Mutating a nanobody against a Legionella DUF4286 family protein

The target was a DUF4286 family protein from Legionella: MINQDNIIYEVNVCTHADIADEYYSWLREHTQQMLSFSGFKEVSILKEIKSDVKNLHYFTVHYYVESLHALEQYLSQHAEYMRAQALEKFSGQFTVSRRVFAVVYENRQ

The starting nanobody, numbered sequentially rather than by an antibody scheme, was: EVQLQASGGGLVQAGGSLRLSCAASGRSSGFLRTAWFRQAPGKEREFVTAIALDGRTTSYTDSVKGRFTISRDNAKNTVYLEMNSLKPEDTAVYYCATDNNPEVDLSPDPSEYKYWGQGTQVTVSS

Backbone model:
């Protein structure tokens, strides 16, 4: 049975290159706002090494969330509003996909 | 606002190959997720495959997996469908469709795609 604590909420974003710097600056602020939600503990913004396709930039965001319940509360209560922020500013210039992981092993020593 | 031109259809023998192109003109912001649909005479339009802007997220209907490959060239605003090992059952008018939905949930539902190209005929003879 999969443990429903220690969740990674992954958001993958692909942007056109001409808005990538503006998008990243916005994303820094957006992820700070995300950390205010209950159970959201940490965030990493990742770029792929050696992945570049000209005209596109790829970002991956990992939110460390205490539990699946906390993530589900965010999705039900806040996600629509938070997702609308990106649409308002960058409509038609990015795509997004999302995955949810349970951490089944990690070494914290 | 986005206009799509599908091309590359034709007559081919079973086992053969074709490459379809879906070229977009107008604004690139409406060319985020792109799908190919097909319609044979007397049948409903069916989903074939789709690709997201990222060029990595794809979906295929089961009957074409391993035979068809979707790809995109964002510098040319063009999506390609490489069709190999063609069968008579693949005979249809092929349509490309796109929209500006940022979600990469690659829906097989034609009503979710805002812009449609004119079809290109693919005929596979036995």
């Amino acid at each position: 049975m999969i443990n429903q604590d220690n969740i990674i909420y992954e958001v993958n974003v692909c942007t056109h290159a001409d808005i990538a710097d503006e998008y990243y600056s916005w994303l820094r602020e957006h992820t700070q706002q995300m950390l205010s939600f209950s159970g959201f503990k940490e965030v990493s913004i990742l770029k792929e090494i050696k992945s570049d396709v000209k005209n596109l930039h790829y970002f991956t965001v990992h939110y460390y969330v205490e539990s699946l319940h906390a993530l589900e509360q965010y999705l039900s209560q806040h996600a629509e509003y938070m997702r609308a922020q990106a649409l308002e500013k960058f409509s038609g210039q990015f795509t997004v996909s999302r995955r949810v992981f349970a951490v089944v092993y990690e070494n914290r020593q | 606002e986005v206009q799509l031109q599908a091309s590359g259809g034709g007559l081919v023998q079973a086992g053969g190959s074709l490459r379809l192109s879906c070229a977009a003109s107008g604004r690139s912001s409406g060319f985020l997720r792109t799908a190919w649909f097909r319609q044979a005479p007397g049948k409903e339009r069916e989903f074939v495959t789709a690709i997201a802007l990222d060029g990595r997220t794809t979906s295929y209907t089961d009957s074409v997996k391993g035979r068809f490959t979707i790809s995109r060239d964002n510098a040319k605003n063009t999506v390609y469908l490489e069709m190999n090992s063609l069968k008579p059952e693949d005979t249809a008018v092929y349509y490309c469709a796109t929209d500006n939905n940022p979600e990469v949930d690659l829906s097989p539902d034609p009503s979710e795609y805002k812009y449609w190209g004119q079809g290109t005929q693919v005929t596979v003879s036995s």

All structures and binding outcomes here were predicted from models of the interface, not measured.

Round 1 put threonine in place of Leu53, a residue in the nanobody's CDR2 loop that lay against the target's Leu56, Phe94 and Thr95. Predicted binding was weaker than for the starting design, which remained the running best. The variant could not be placed reliably, but threonine was probably too short and polar for this largely hydrophobic patch.

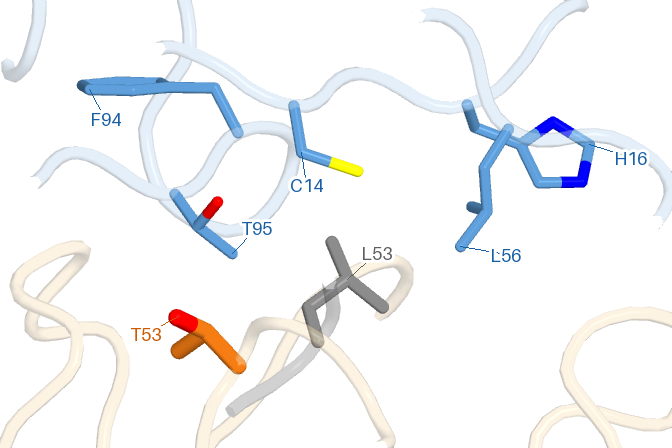
Threonine (orange) in place of Leu53 (gray), with target Cys14, His16, Leu56, Phe94 and Thr95 (blue). In every panel, a dashed line is a polar contact in that particular model; the text follows the consensus of the predictions, so the two can differ.

Round 2 tried glycine in place of Pro102 in CDR3. The proline touched target Leu87 and Phe94 and shared a backbone hydrogen bond with target Val96. Predicted affinity fell, and the binding geometry became uncertain. Glycine likely gave up both nonpolar contact and loop stiffness.

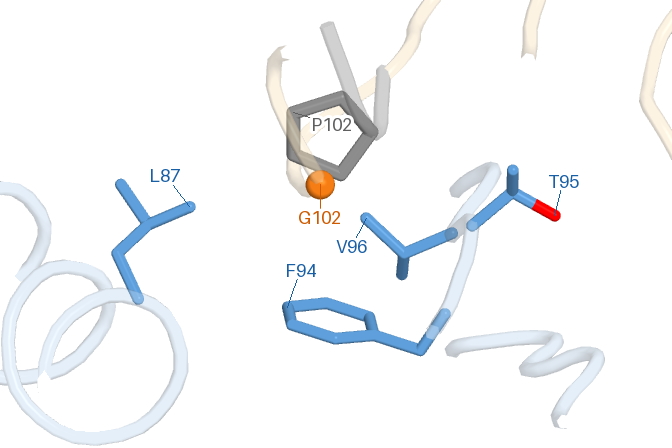
Glycine in place of Pro102, with target Leu87, Phe94, Thr95 and Val96.

Round 3 combined valine in place of Leu32, lysine in place of Arg33, valine in place of Pro102 and leucine in place of Val104. In CDR1, Leu32 touched target Gly92 and Thr95, while Arg33 had no consistent partner. Pro102 sat as before, and Val104 met target Thr95 and Val96. Predicted binding was improved, and all four mutations entered the running best.

Val32 kept only target Gly92, and Lys33 still had no consistent partner. Val102 added packing against target Val96, Leu104 lay on target Thr95 and Ser97, and both kept their backbone hydrogen bonds to Val96. Leucine's longer reach along the strand may have helped, but no mutation was tested alone.

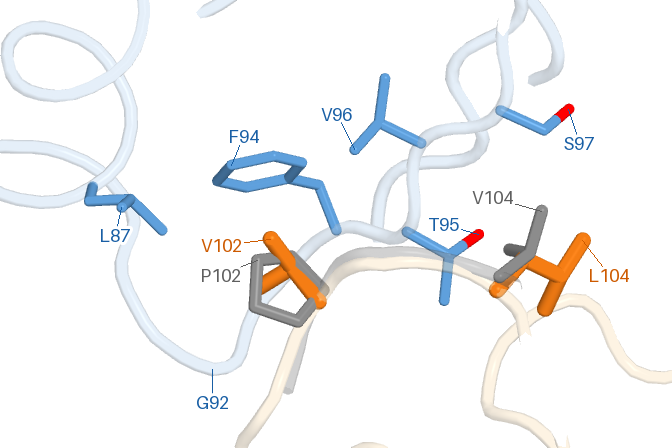
Valine in place of Pro102 and leucine in place of Val104, with target Leu87 and Phe94 through Ser97.

Round 4 introduced histidine in place of Ser29, isoleucine in place of Leu53, tyrosine in place of Gly55 and aspartate in place of Arg56. Ser29 grazed target Ser91 and Gly92, Gly55 grazed target Leu56, and Leu53 covered its patch, now including target Gln93. Arg56 formed salt bridges with target Glu48 and Asp52 and leaned on target Tyr58. Predicted binding was much weaker, with no dependable model of the complex. Aspartate may have been repelled by the acidic residues, though the other mutations could share the blame.

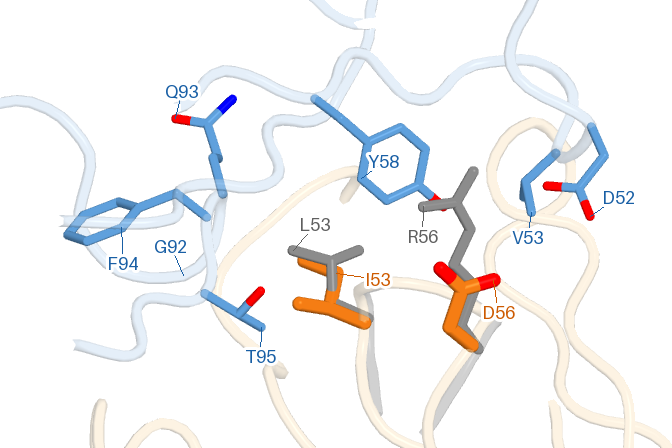
Isoleucine in place of Leu53 and aspartate in place of Arg56, overlaid on the earlier pose with target Asp52, Tyr58 and Phe94.

In round 5, glutamine went in place of Val32, which rested on target Gly92. The mutation was predicted to be damaging. Its contacts were uncertain, but a flexible polar side chain plausibly suited this spot less than a nonpolar one.

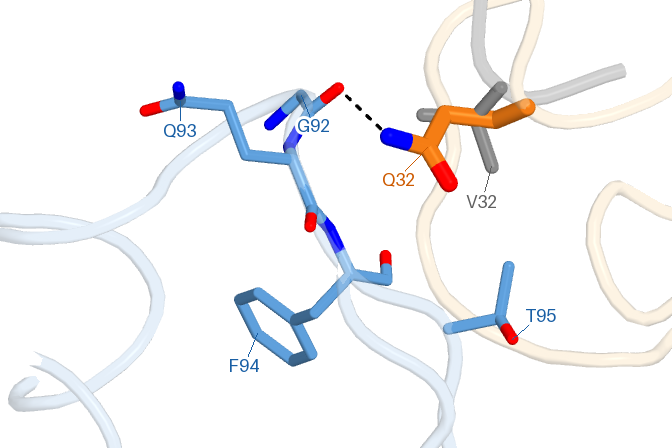
Glutamine in place of Val32, with target Gly92 through Thr95.

Round 6 put threonine in place of Asp54, lysine in place of Arg56, alanine in place of Val102 and lysine in place of Glu103. Asp54 touched target Cys14, and its backbone hydrogen-bonded to target Tyr58. Arg56 held its salt bridges, Val102 met target Leu87, Phe94 and Val96, and Glu103 formed a salt bridge with target Arg98. Predicted affinity fell sharply, and no clear arrangement emerged. A positive charge facing Arg98 was one possible cause among several.

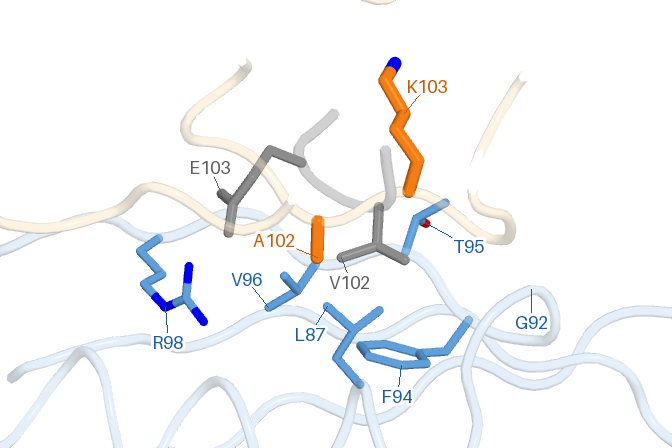
Alanine in place of Val102 and lysine in place of Glu103, with target Leu87, Phe94, Val96 and Arg98.

Round 7 tested alanine in place of Leu104, which lay across target Thr95 and Ser97 and bonded to the backbone of target Val96. Predicted binding was greatly reduced, and the nanobody's placement became doubtful. Alanine can make the same backbone bond, so the larger side chain's packing probably mattered.

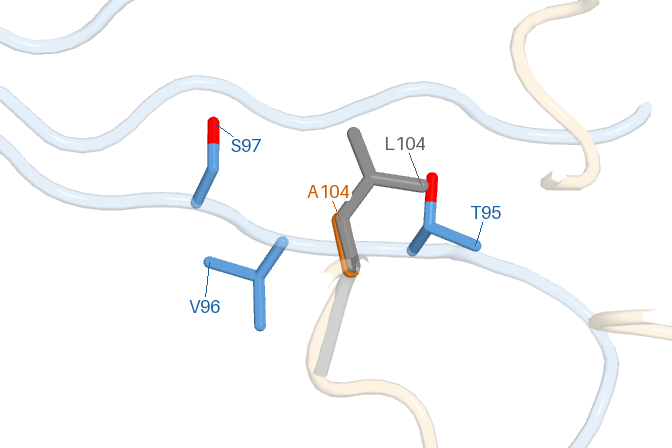
Alanine in place of Leu104, with target Thr95, Val96 and Ser97.

Round 8 brought tyrosine in place of Val32, histidine in place of Leu53, glycine in place of Asp54 and tryptophan in place of Arg56. On the target, the old residues respectively met Gly92, the patch around Phe94, Cys14 and Tyr58, and the acidic pair Glu48 and Asp52. Together the mutations were predicted to be severely damaging. Without a trustworthy structure, lost salt bridges and crowding by aromatic rings were only candidate explanations.

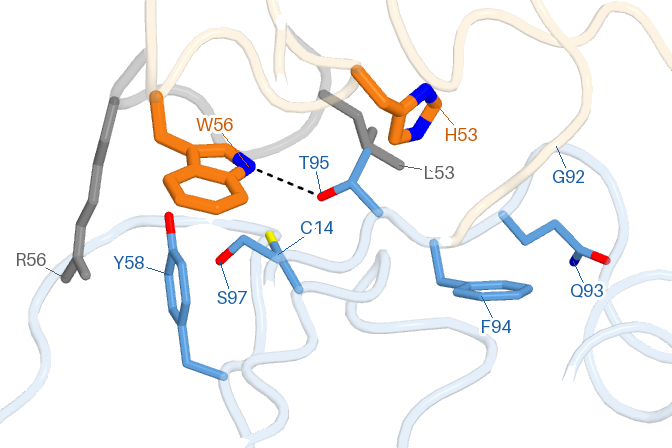
Tryptophan in place of Arg56 and histidine in place of Leu53, with target Cys14, Tyr58, Phe94 and Thr95.

Round 9 placed asparagine in place of Val32, the neighbour of target Gly92. Predicted binding was weaker. Asn32 hydrogen-bonded to the backbone of target Phe94 and touched target Thr95, while the nanobody's Arg56 lost its salt bridge to target Asp52. The new bond may not have repaid that loss and the cost of stripping water from an amide.

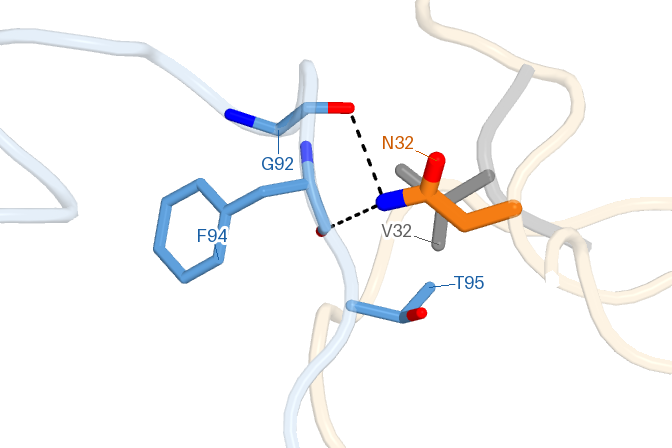
Asparagine in place of Val32, with target Gly92, Phe94 and Thr95.

Round 10 tried tryptophan in place of Val102, which nestled against target Leu87, Phe94 and Val96. Predicted affinity fell steeply. No convincing complex was modelled, and the large ring system was probably too bulky for the site.

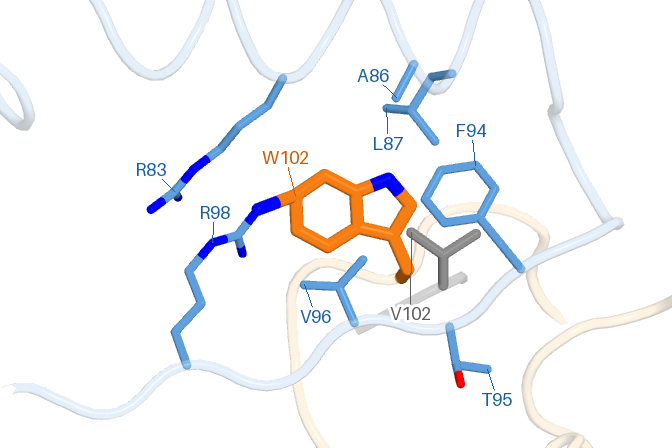
Tryptophan in place of Val102, with target Arg83, Ala86, Leu87, Phe94 and Val96.

In round 11, glycine stood in place of Glu103, the partner of target Arg98. Predicted binding was far weaker, with the geometry unresolved. Glycine cannot form the salt bridge, and it may also have loosened the loop between the residues bonded to the target's backbone.

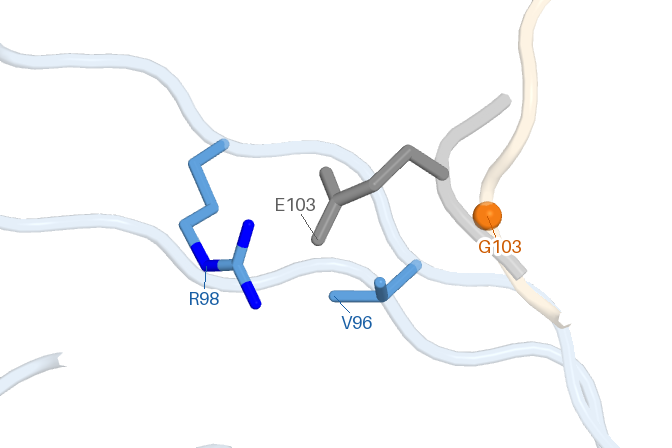
Glycine in place of Glu103, overlaid on the earlier pose with target Val96 and Arg98.

Round 12 combined alanine in place of Ser29, histidine in place of Leu53, glutamate in place of Asp54 and isoleucine in place of Glu103. Their respective target contacts had been a light touch on Ser91 and Gly92, the Phe94 patch, Cys14 and Tyr58, and Arg98. Predicted binding was strongly reduced, and new contacts could not be assigned. Losing Leu53 and Glu103 likely contributed, given the earlier single mutations.

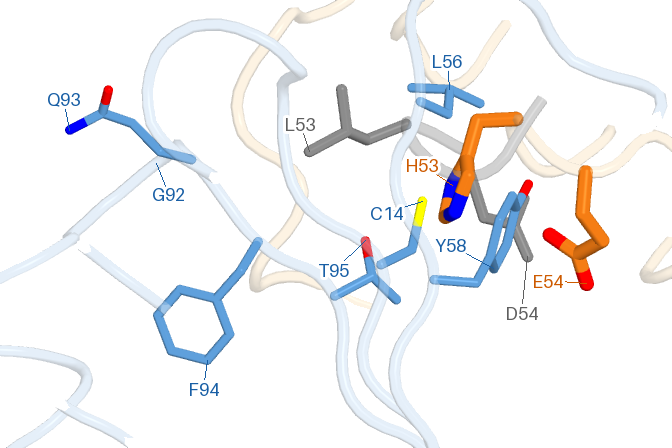
Histidine in place of Leu53 and glutamate in place of Asp54, with target Cys14, Leu56, Tyr58 and Phe94.

Round 13 put proline in place of Val102, which contacted target Leu87, Phe94 and Val96. Predicted affinity rose, and this variant became the running best. Pro102 kept those contacts and the backbone bond and also touched target Thr95, while the nanobody's Asn100 settled against target Gly92. The ring probably held CDR3 in a suitable shape. Since this restored the starting residue, the gain in round 3 likely came from among the other mutations.

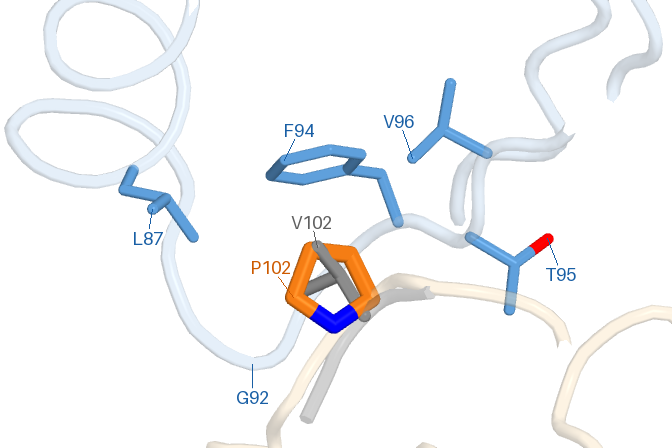
Proline in place of Val102, with target Leu87, Gly92 and Phe94 through Val96.

Round 14 tested arginine in place of Pro102, seated against target Leu87 and Phe94 through Val96. This was predicted to be highly damaging and yielded no reliable structure. A long, charged side chain presumably fitted the compact hydrophobic site poorly.

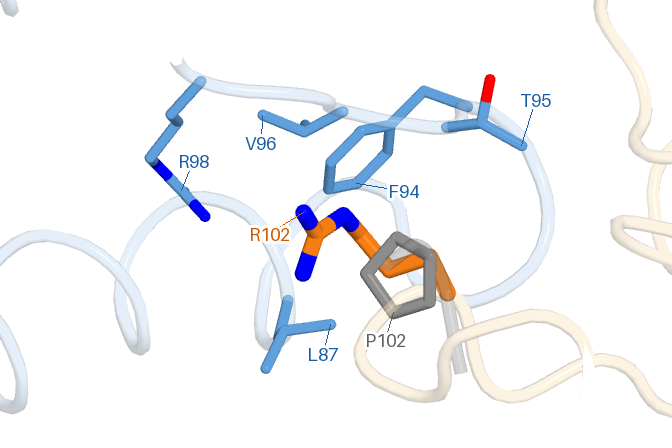
Arginine in place of Pro102, with target Leu87, Phe94, Val96 and Arg98.

Round 15 introduced glutamate in place of Ser29, histidine in place of Gly55, arginine in place of Asn100 and asparagine in place of Leu104. Ser29 brushed target Ser91 and Gly92, Gly55 brushed target Leu56, Asn100 touched target Gly92, and Leu104 covered target Thr95 through Ser97. Predicted binding was much weaker.

Glu29 only skimmed target Gly92, but His55 met target Val53 and Leu56, and Arg100 hydrogen-bonded with target Ser91 and Gly92. Asn104, however, kept neither leucine's packing nor its backbone bond. The added contacts apparently could not offset losing hold of that strand.

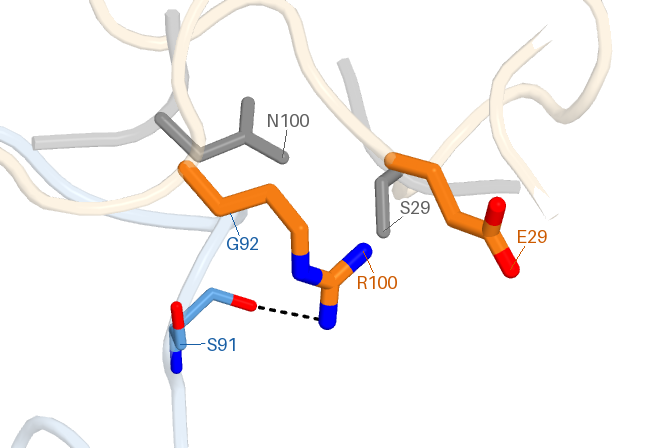
Arginine in place of Asn100 and glutamate in place of Ser29, with target Ser91 and Gly92.

Round 16 tried valine in place of Gly55, which scarcely reached target Leu56. Predicted binding was stronger, and the mutation joined the running best. Val55 pressed against target Val53 and Leu56, although the nanobody's Asn74 lost contact with the latter. Covering these nonpolar side chains likely outweighed that loss.

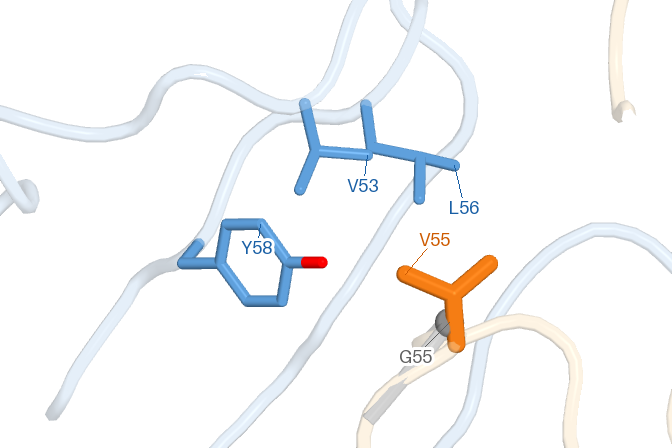
Valine in place of Gly55, with target Val53, Leu56 and Tyr58.

Round 17 put glycine in place of Pro108, a CDR3 residue without lasting target contact. Predicted binding was essentially unchanged, and the running best kept its proline. Gly108 did not engage the target either, which probably explained the tolerance.

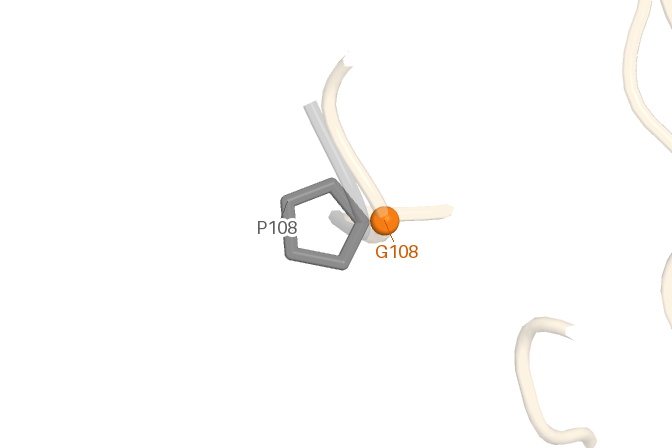
Glycine in place of Pro108, with no target residue near enough to draw.

Round 18 tested lysine in place of Asp54, which touched target Cys14 and bonded through its backbone to target Tyr58. Predicted affinity fell a long way, leaving no credible placement. Aspartate had shown no salt bridge, so its contacts did not fully explain the drop, and either lysine's length or its charge could have been responsible.

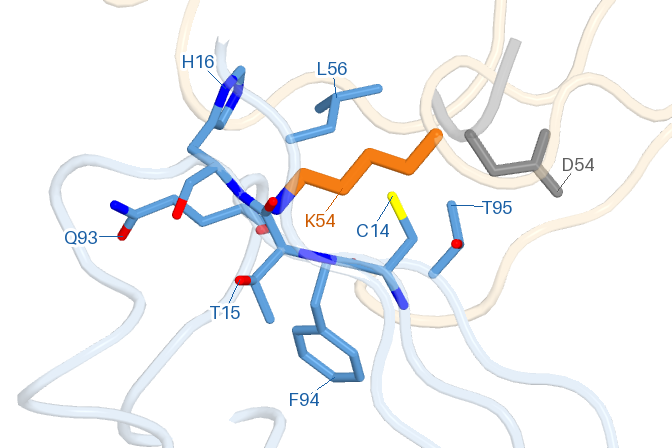
Lysine in place of Asp54, overlaid on the earlier pose with target Cys14, His16, Leu56 and Thr95.

The overall best design came from round 16, and its predicted binding was far stronger than that of the start. It carried valine in place of Leu32, lysine in place of Arg33, valine in place of Gly55 and leucine in place of Val104, and its interface was modelled with moderate confidence.

Its sequence was: EVQLQASGGGLVQAGGSLRLSCAASGRSSGFVKTAWFRQAPGKEREFVTAIALDVRTTSYTDSVKGRFTISRDNAKNTVYLEMNSLKPEDTAVYYCATDNNPELDLSPDPSEYKYWGQGTQVTVSS

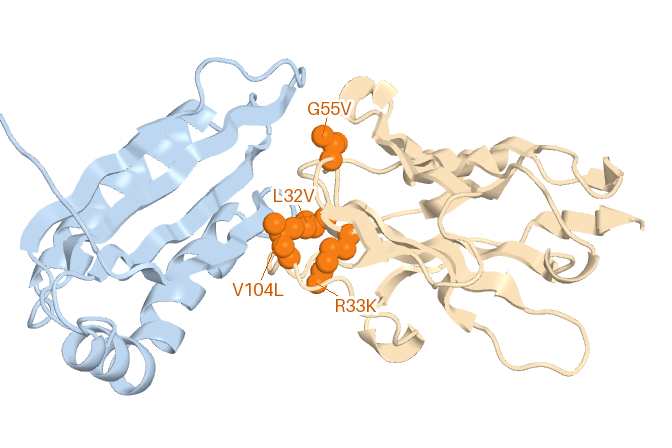
The final complex, with the target pale blue, the nanobody pale orange and side chains that differ from the start as orange spheres.

Against this target, the predictions favored a CDR3 that bonded backbone to backbone with target Val96. That meant compact, rigid proline at position 102 against target Leu87 and Phe94, glutamate at 103 facing target Arg98, and a substantial aliphatic residue such as leucine at 104. In CDR2 they favored leucine at 53 on the hydrophobic patch, aspartate at 54 and valine at 55 against target Val53 and Leu56. The nanobody's Arg56, paired with target Glu48, also looked worth keeping, though it was never mutated alone. At position 32 in CDR1, nonpolar valine fared better than either amide.

The choices to avoid, by these predictions, were glycine or very large residues at 102, loss of the acid at 103, small or polar residues at 104, threonine at 53 and lysine at 54. Added nonpolar contact at the edge of the site was predicted to help when the central contacts stayed intact.